# Designing a minibinder for 4a-hydroxytetrahydrobiopterin dehydratase

Our target is 4a-hydroxytetrahydrobiopterin dehydratase from Kazachstania.

Target sequence: MYNKSLRVNAVKVGLKEVKGLLVDNAPLSQWQIRNNDSNLVRECTFKTFEQTWGFLTQVSMRAHLWGHHPTVTTTYNKVRIELTTHDIANDSTDLSNCGAISDIDIKLAKQIEKYLELYKSEE

Starting binder: GEAMEEIKKEVRELIEKLESKNIDPIVREIFKMFKFNLENAEDDEDDEKMFQMYKDFLVDLLKEYQ

Predicted structure:
């Protein structure tokens, strides 16, 4: 049985504010904005397959607790995490189904960075 | 507070019990991340709920080792 976290209505975050989080020494400095400003992206490489899945398991548990699930792509020891929120884009007539970056995307990105701290002592 | 420390203790005890078994290396890495988060917890409801999720996972896993 899992416990669902507090339900949080996603709020779009302005691009200027998001970019401020990605500057040098900012909390999300290793993240990138992609896909027409709709996605936050993080790429990681781990030392082992085991570390990769230890990390991914933790991300999946937090994502599920918060009801906000990222796109995850993984091959062996490499991971790409993409965060976006649907149903908050300003263009309701856009058939491409583009999302936008919301406060929940930023919150989860920051939490993912905390999990990555375990591996920061690598050479 | 008090509930947070109790759930942390329960999770640590379950991890120790399972680590005495011949568990998969991937499972050992999952536990390494659990331990990291237990030691770096913020005192809030979200971390307490996460640790309850850890407990549920560990209890289910322990059934496999009788």
């Amino acid at each position: 049985m899992y416990n669902k976290s507090l339900r949080v209505n996603a709020v779009k975050v302005g691009l200027k504010e998001v970019k401020g989080l990605l500057v040098d020494n900012a909390p999300l400095s290793q993240w990138q904005i992609r896909n027409n400003d709709s996605n936050l992206v993080r790429e990681c490489t781990f030392k082992t397959f085991e570390q990769t899945w230890g990390f991914l398991t933790q991300v999946s548990m937090r994502a599920h607790l918060w009801g906000h699930h990222p796109t995850v792509t993984t091959t062996y020891n490499k991971v790409r995490i993409e965060l976006t929120t649907h149903d908050i884009a300003n263009d309701s007539t856009d058939l491409s189904n583009c999302g936008a970056i919301s406060d929940i995307d930023i919150k989860l990105a920051k939490q993912i960075e905390k999990y990555l701290e375990l591996y920061k002592s690598e050479e | 507070g008090e509930a947070m420390e109790e759930i942390k203790k329960e999770v640590r005890e379950l991890i120790e019990k399972l680590e005495s078994k011949n568990i998969d290396p991937i499972v050992r890495e999952i536990f390494k991340m659990f331990k990291f988060n237990l030691e770096n917890a913020e005192d809030d409801e979200d971390d307490e709920k996460m640790f309850q999720m850890y407990k549920d996972f560990l209890v289910d896993l322990l059934k496999e080792y009788q």

Every structure here, and every verdict on whether a change helps binding, is computed rather than measured.

## Where helices 2 and 3 meet the target

We begin by making M50E and Y54M in the binder's helix 3, and the variant looks like a better binder in the prediction. M50 lies against target M61, R62 and L65; glutamate instead forms a salt bridge with R62 and hydrogen bonds with target Q58 and Y115. Position 54 gives up its own hydrogen bond to Q58 and now only grazes the target. The new polar network plausibly drives the gain, though the changes come together. We keep both.

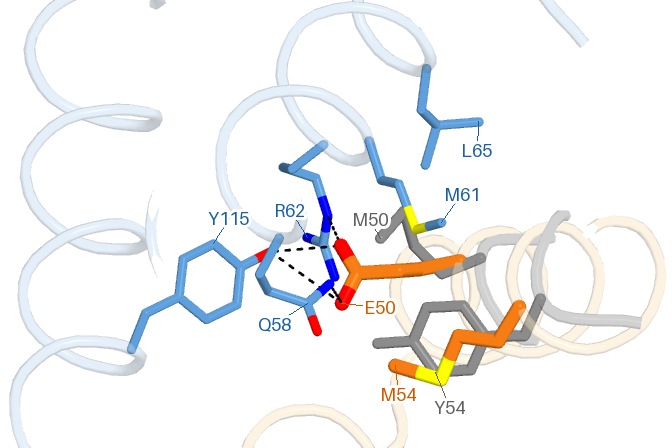
M50E and Y54M near target Q58, R62 and Y115, with old side chains gray, new ones orange and target residues blue. Throughout, dashed lines are the polar contacts of just the one model drawn; a bond that most other predictions lack is treated as absent in the text.

Next is I30A, in helix 2, and predicted binding worsens. Isoleucine rests on target T57, whereas alanine just brushes target G54, and hydrogen bonds to target Q58 and W66 disappear elsewhere. This spot probably needs more nonpolar bulk, so I30 stays.

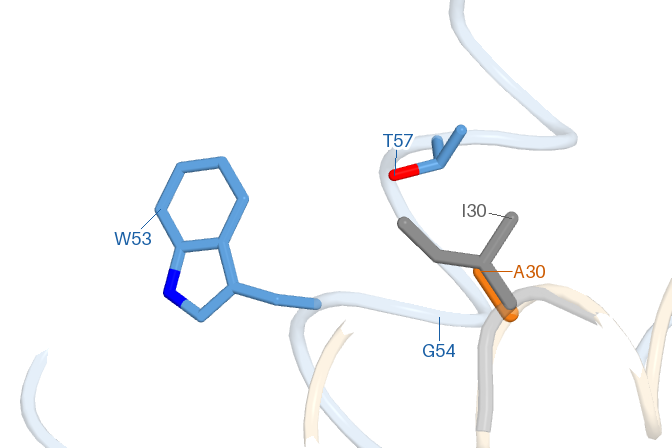
I30A beside target W53, G54 and T57.

M33F with F36M renders the binder less potent in the model. Along helix 2, position 33 loses target Q58, Y115 and L118, while position 36 trades target E117 for Y119. Either rearrangement could be responsible, and we keep neither.

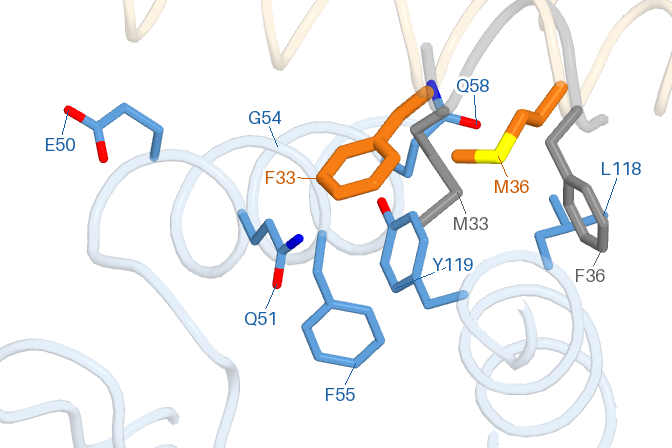
M33F and F36M with target G54, F55, Q58, L118 and Y119.

On this prediction, I30E with D46I would make binding far weaker. The variant cannot be placed reliably, so we have only the old contacts to go on. One change puts a charge where isoleucine meets target T57. The other removes a helix 3 carboxylate that hydrogen-bonds to target W66 and pairs with target K107. We discard both.

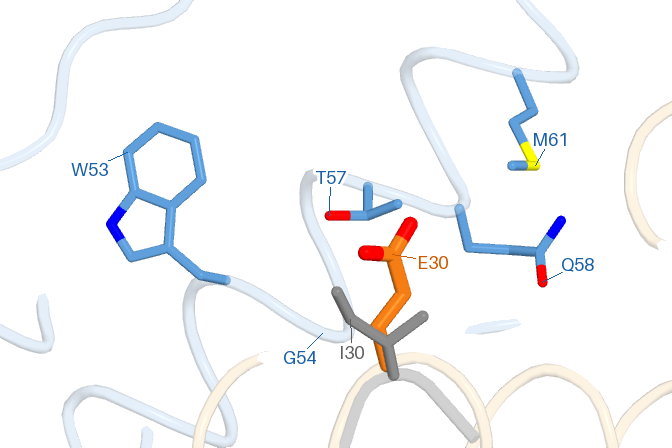
I30E, laid onto the earlier design's pose, near target W53, T57 and M61.

For I26Y with N37S, both in helix 2, the computed outcome is negative. Tyrosine leaves isoleucine's place against target F49 and E50 for target W53. Serine retains the hydrogen bond to target Q58 but loses contact with target Y115. This trial cannot separate the effects, and the pair is dropped.

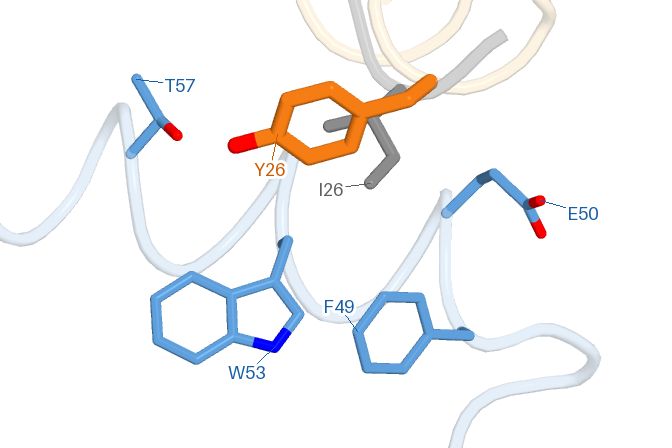
I26Y among target F49, E50, W53 and T57.

The D47E and E50V variant looks far worse in the prediction than the best design so far, and has no dependable binding arrangement. Both original helix 3 residues form salt bridges with target R62. Valine can supply neither that charge nor the hydrogen bonds to target Q58 and Y115, a likely reason for the loss. Both originals stay.

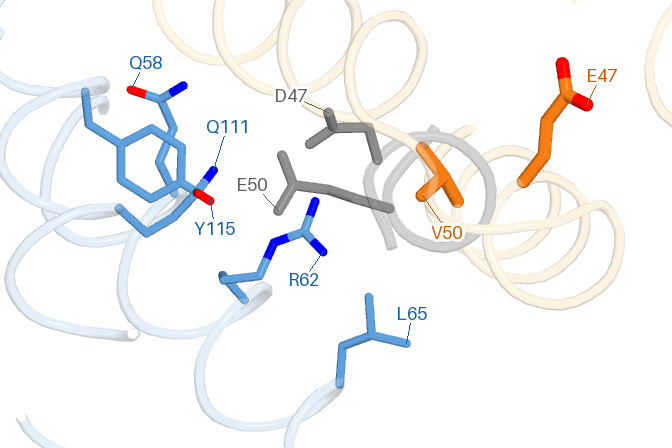
E50V and D47E near target Q58, R62 and Y115.

With F36D and D46E, predicted binding worsens sharply, and again the binder's placement is uncertain. Aspartate replaces a ring lying against target E117 and L118, perhaps setting like charges together. The longer acid at 46 might also fit target W66 and K107 poorly. We pass on both.

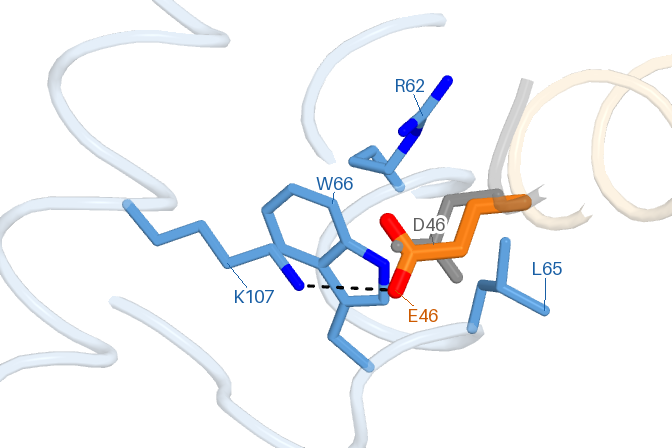
D46E near target R62, W66 and K107.

## Helix 2 and the target's C-terminal end

N40K leaves the binder about equally potent in the model. Asparagine has no lasting contact, while lysine forms a salt bridge with target E117. However, the bridge from binder E42 to target K114 disappears, so the two may cancel. We stay with N40.

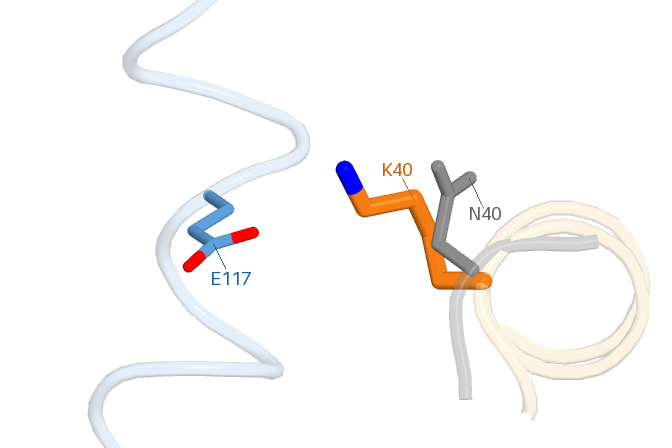
N40K beside target E117.

On this prediction, M33F alone would make binding weaker. The ring retains methionine's contacts with target F55, Y115, L118 and Y119, but exchanges target Q58 for G54. A broad, rigid side chain may crowd this spot, and the result could account for the earlier loss alongside F36M. We set it aside.

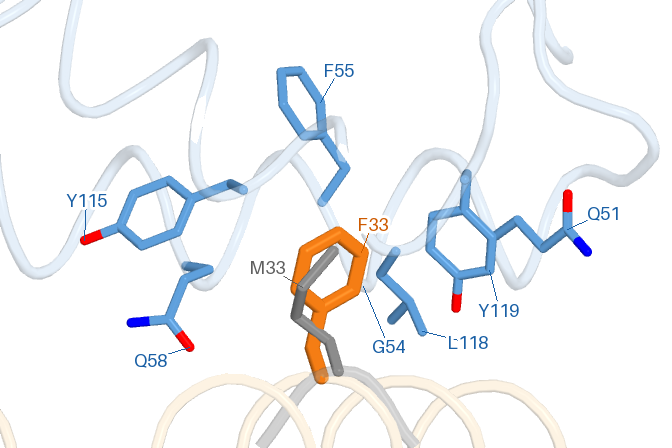
M33F among target G54, F55, Q58, Y115, L118 and Y119.

For E29R with D47S, the computed outcome is strongly negative. Arginine gains a salt bridge with target E122 but gives up glutamate's hydrogen bond to target Y119. Serine cannot sustain the salt bridge to target R62, and several helix 2 contacts also fall away. Neither change is kept.

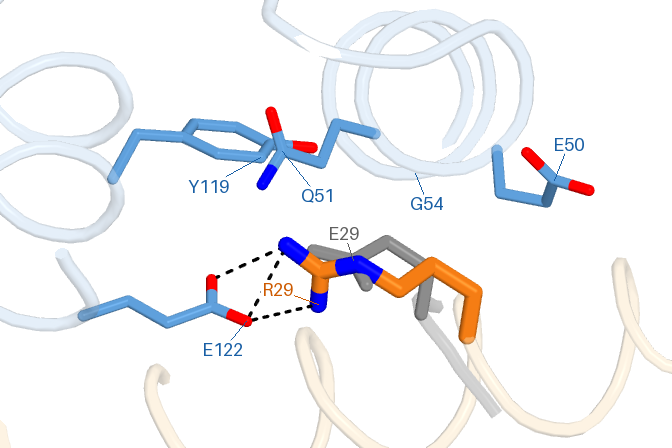
E29R near target E50, Q51, Y119 and E122.

The E29K and F36L variant looks like a much worse binder in the prediction. Lysine also bridges to target E122, losing target Q51 and Y119, while leucine leaves target E117 and L118 for E122. Binder P25, I30 and K32 lose contacts too, suggesting that helix 2 shifts. We drop the pair.

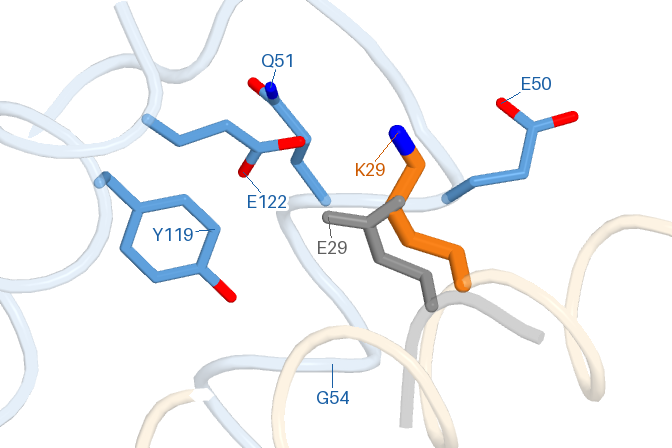
E29K near target E50, Q51, Y119 and E122.

Now we try I23V with K32R, and predicted binding improves. Loop position 23 makes no sustained contact with either side chain. Arginine stays against target L118, but lysine's salt bridge to target E122 is absent in this model. The contacts do not explain the gain, and both changes go forward.

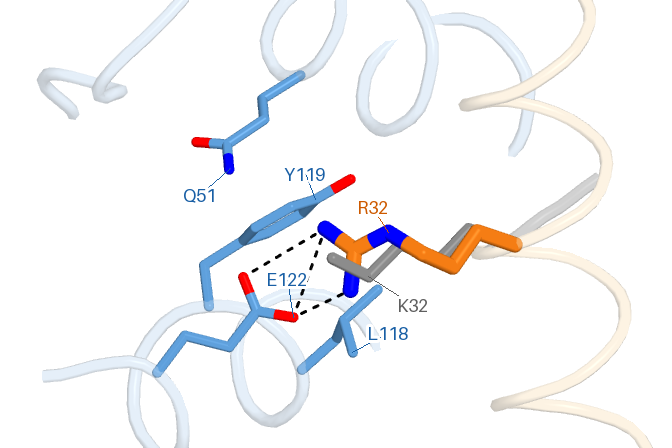
K32R with target L118, Y119 and E122.

N40K, on this updated design, renders the binder neither more nor less potent in the model. Where asparagine has no regular partner, lysine now merely skims target E117. This peripheral position seems to contribute little, and N40 remains.

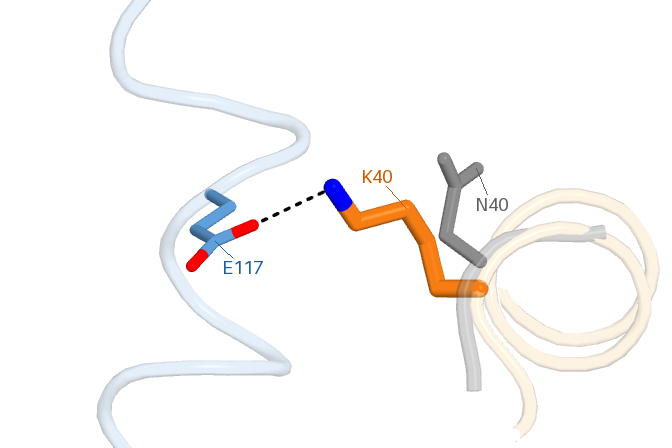
N40K near target E117.

## The surface around target Q58, L118 and Y119

On this prediction, E29N with E50M would make binding much weaker. Asparagine loses target Y119. Methionine returns to target M61, R62 and L65, surrendering the salt bridge and hydrogen bonds of binder E50. That fits the first trial, though either change could contribute. Both glutamates stay.

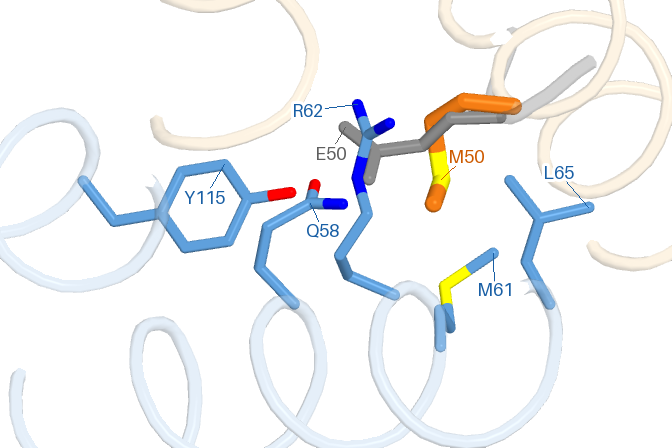
E50M among target Q58, M61, R62, L65 and Y115.

For F34E with F36M, the computed outcome is strongly negative, with no trustworthy arrangement to inspect. F34 normally covers target Q58 and M61, and F36 covers target E117 and L118. A charge against M61 is plausibly costly, but both rings go at once. We restore them.

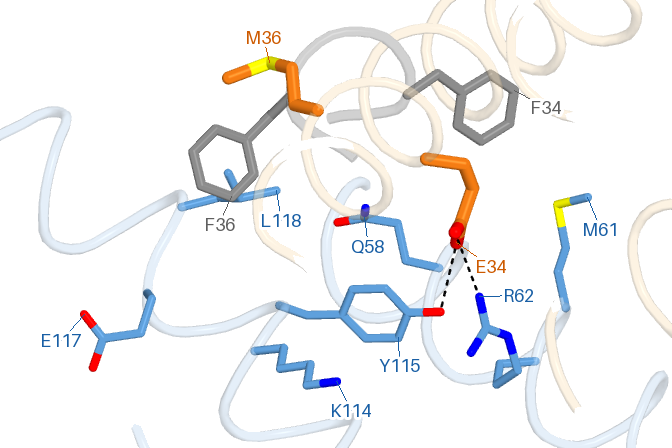
F34E and F36M near target Q58, M61, E117 and L118.

The R32M variant looks like a far worse binder in the prediction. Arginine lies along target L118, which methionine scarcely reaches. Lysine and arginine may both suit this site by combining a long stem with a positive charge near target E122. We retain R32.

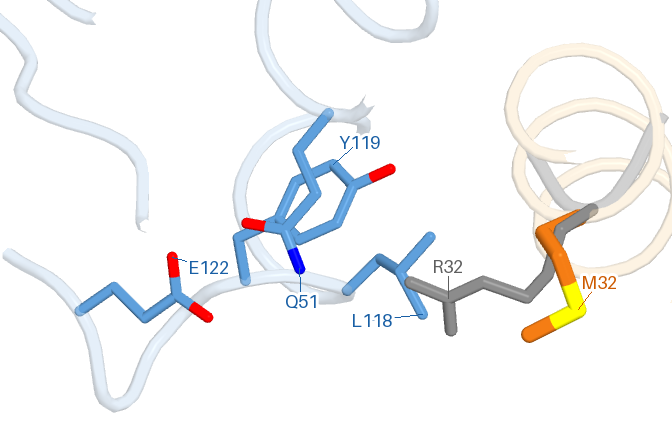
R32M with target L118, Y119 and E122.

With E29M, predicted binding worsens greatly. Methionine still touches target E50 and Q51 but loses target Y119, and binder R32, M33 and F34 each shed contact. Since this change stands alone, it suggests that glutamate helps seat helix 2, consistent with the other replacements here. E29 stays.

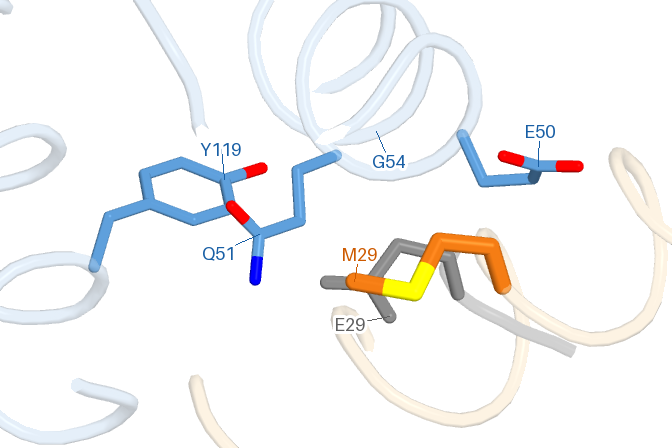
E29M near target E50, Q51 and Y119.

N37S by itself renders the binder more potent in the model. Serine preserves the hydrogen bond to target Q58 while shedding asparagine's other contacts with Q58 and target Y115, so a smaller polar group may fit more easily. This points to I26Y as the earlier liability, although the background has since changed. We adopt S37.

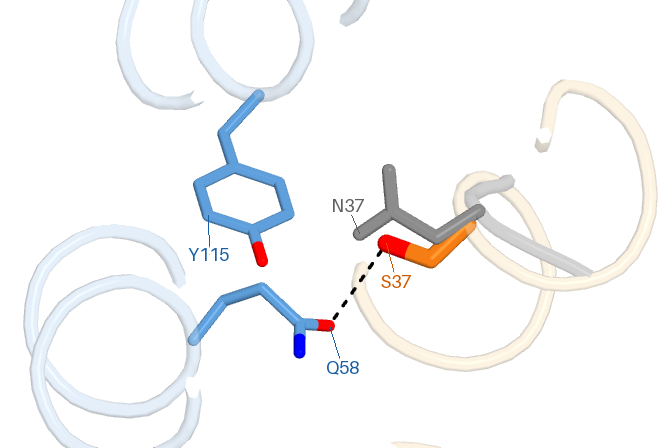
N37S beside target Q58 and Y115.

On this prediction, M33A would make binding stronger. Methionine touches target G54, Q58, Y115, L118 and Y119; alanine retains only G54. The hydrogen bonds from binder E29 to Y119 and binder E50 to Q58 also vanish, so neither appears indispensable. Contacts alone do not explain the gain, but alongside M33F, it suggests that less bulk lets the helix settle. We keep A33.

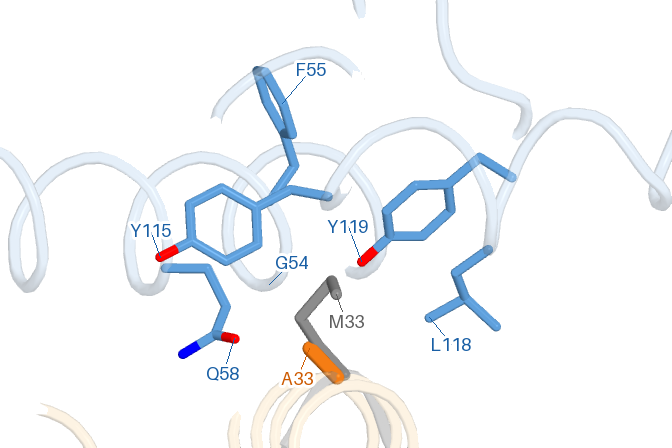
M33A with target G54, Q58, Y115, L118 and Y119.

## The whole interface

The best design overall carries I23V, K32R, M33A, N37S, M50E and Y54M. It is predicted to bind far better than the starting design, with a confidently modelled interface.

Final binder: GEAMEEIKKEVRELIEKLESKNVDPIVREIFRAFKFSLENAEDDEDDEKEFQMMKDFLVDLLKEYQ

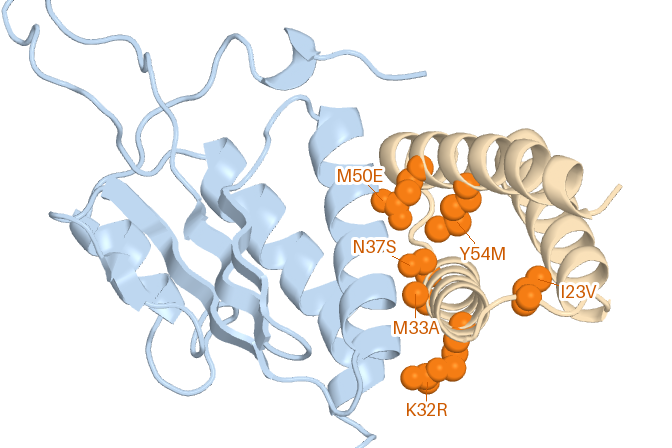
The final complex, with the target pale blue, the binder pale orange and the changed side chains as orange spheres.

So what does this target want? On binder helix 2, the predictions favor nonpolar bulk at I30 against target T57, a small residue at 33 facing target G54, and a compact hydrogen-bonding residue at 37 for target Q58. They favor glutamate at 29 and a long, positive side chain at 32, near target L118 and E122. Binder I26, F34 and F36 provide further nonpolar contact, although they are only ever changed in pairs.

On helix 3, the predictions favor acids: binder D46 for target W66 and K107, D47 for target R62, and E50 for target R62 and Y115. That evidence also comes from paired changes. Binder M53 and F57 cover target M61 but remain untested.

The predictions argue against an aromatic ring at 33, trimming I30 to alanine, removing the charge at 29 or 32, and placing acids at the nonpolar contacts. An extra salt bridge at the edge brings no predicted gain by itself, and in the middle of helix 2 a smaller side chain can be favored even though it touches less of the target.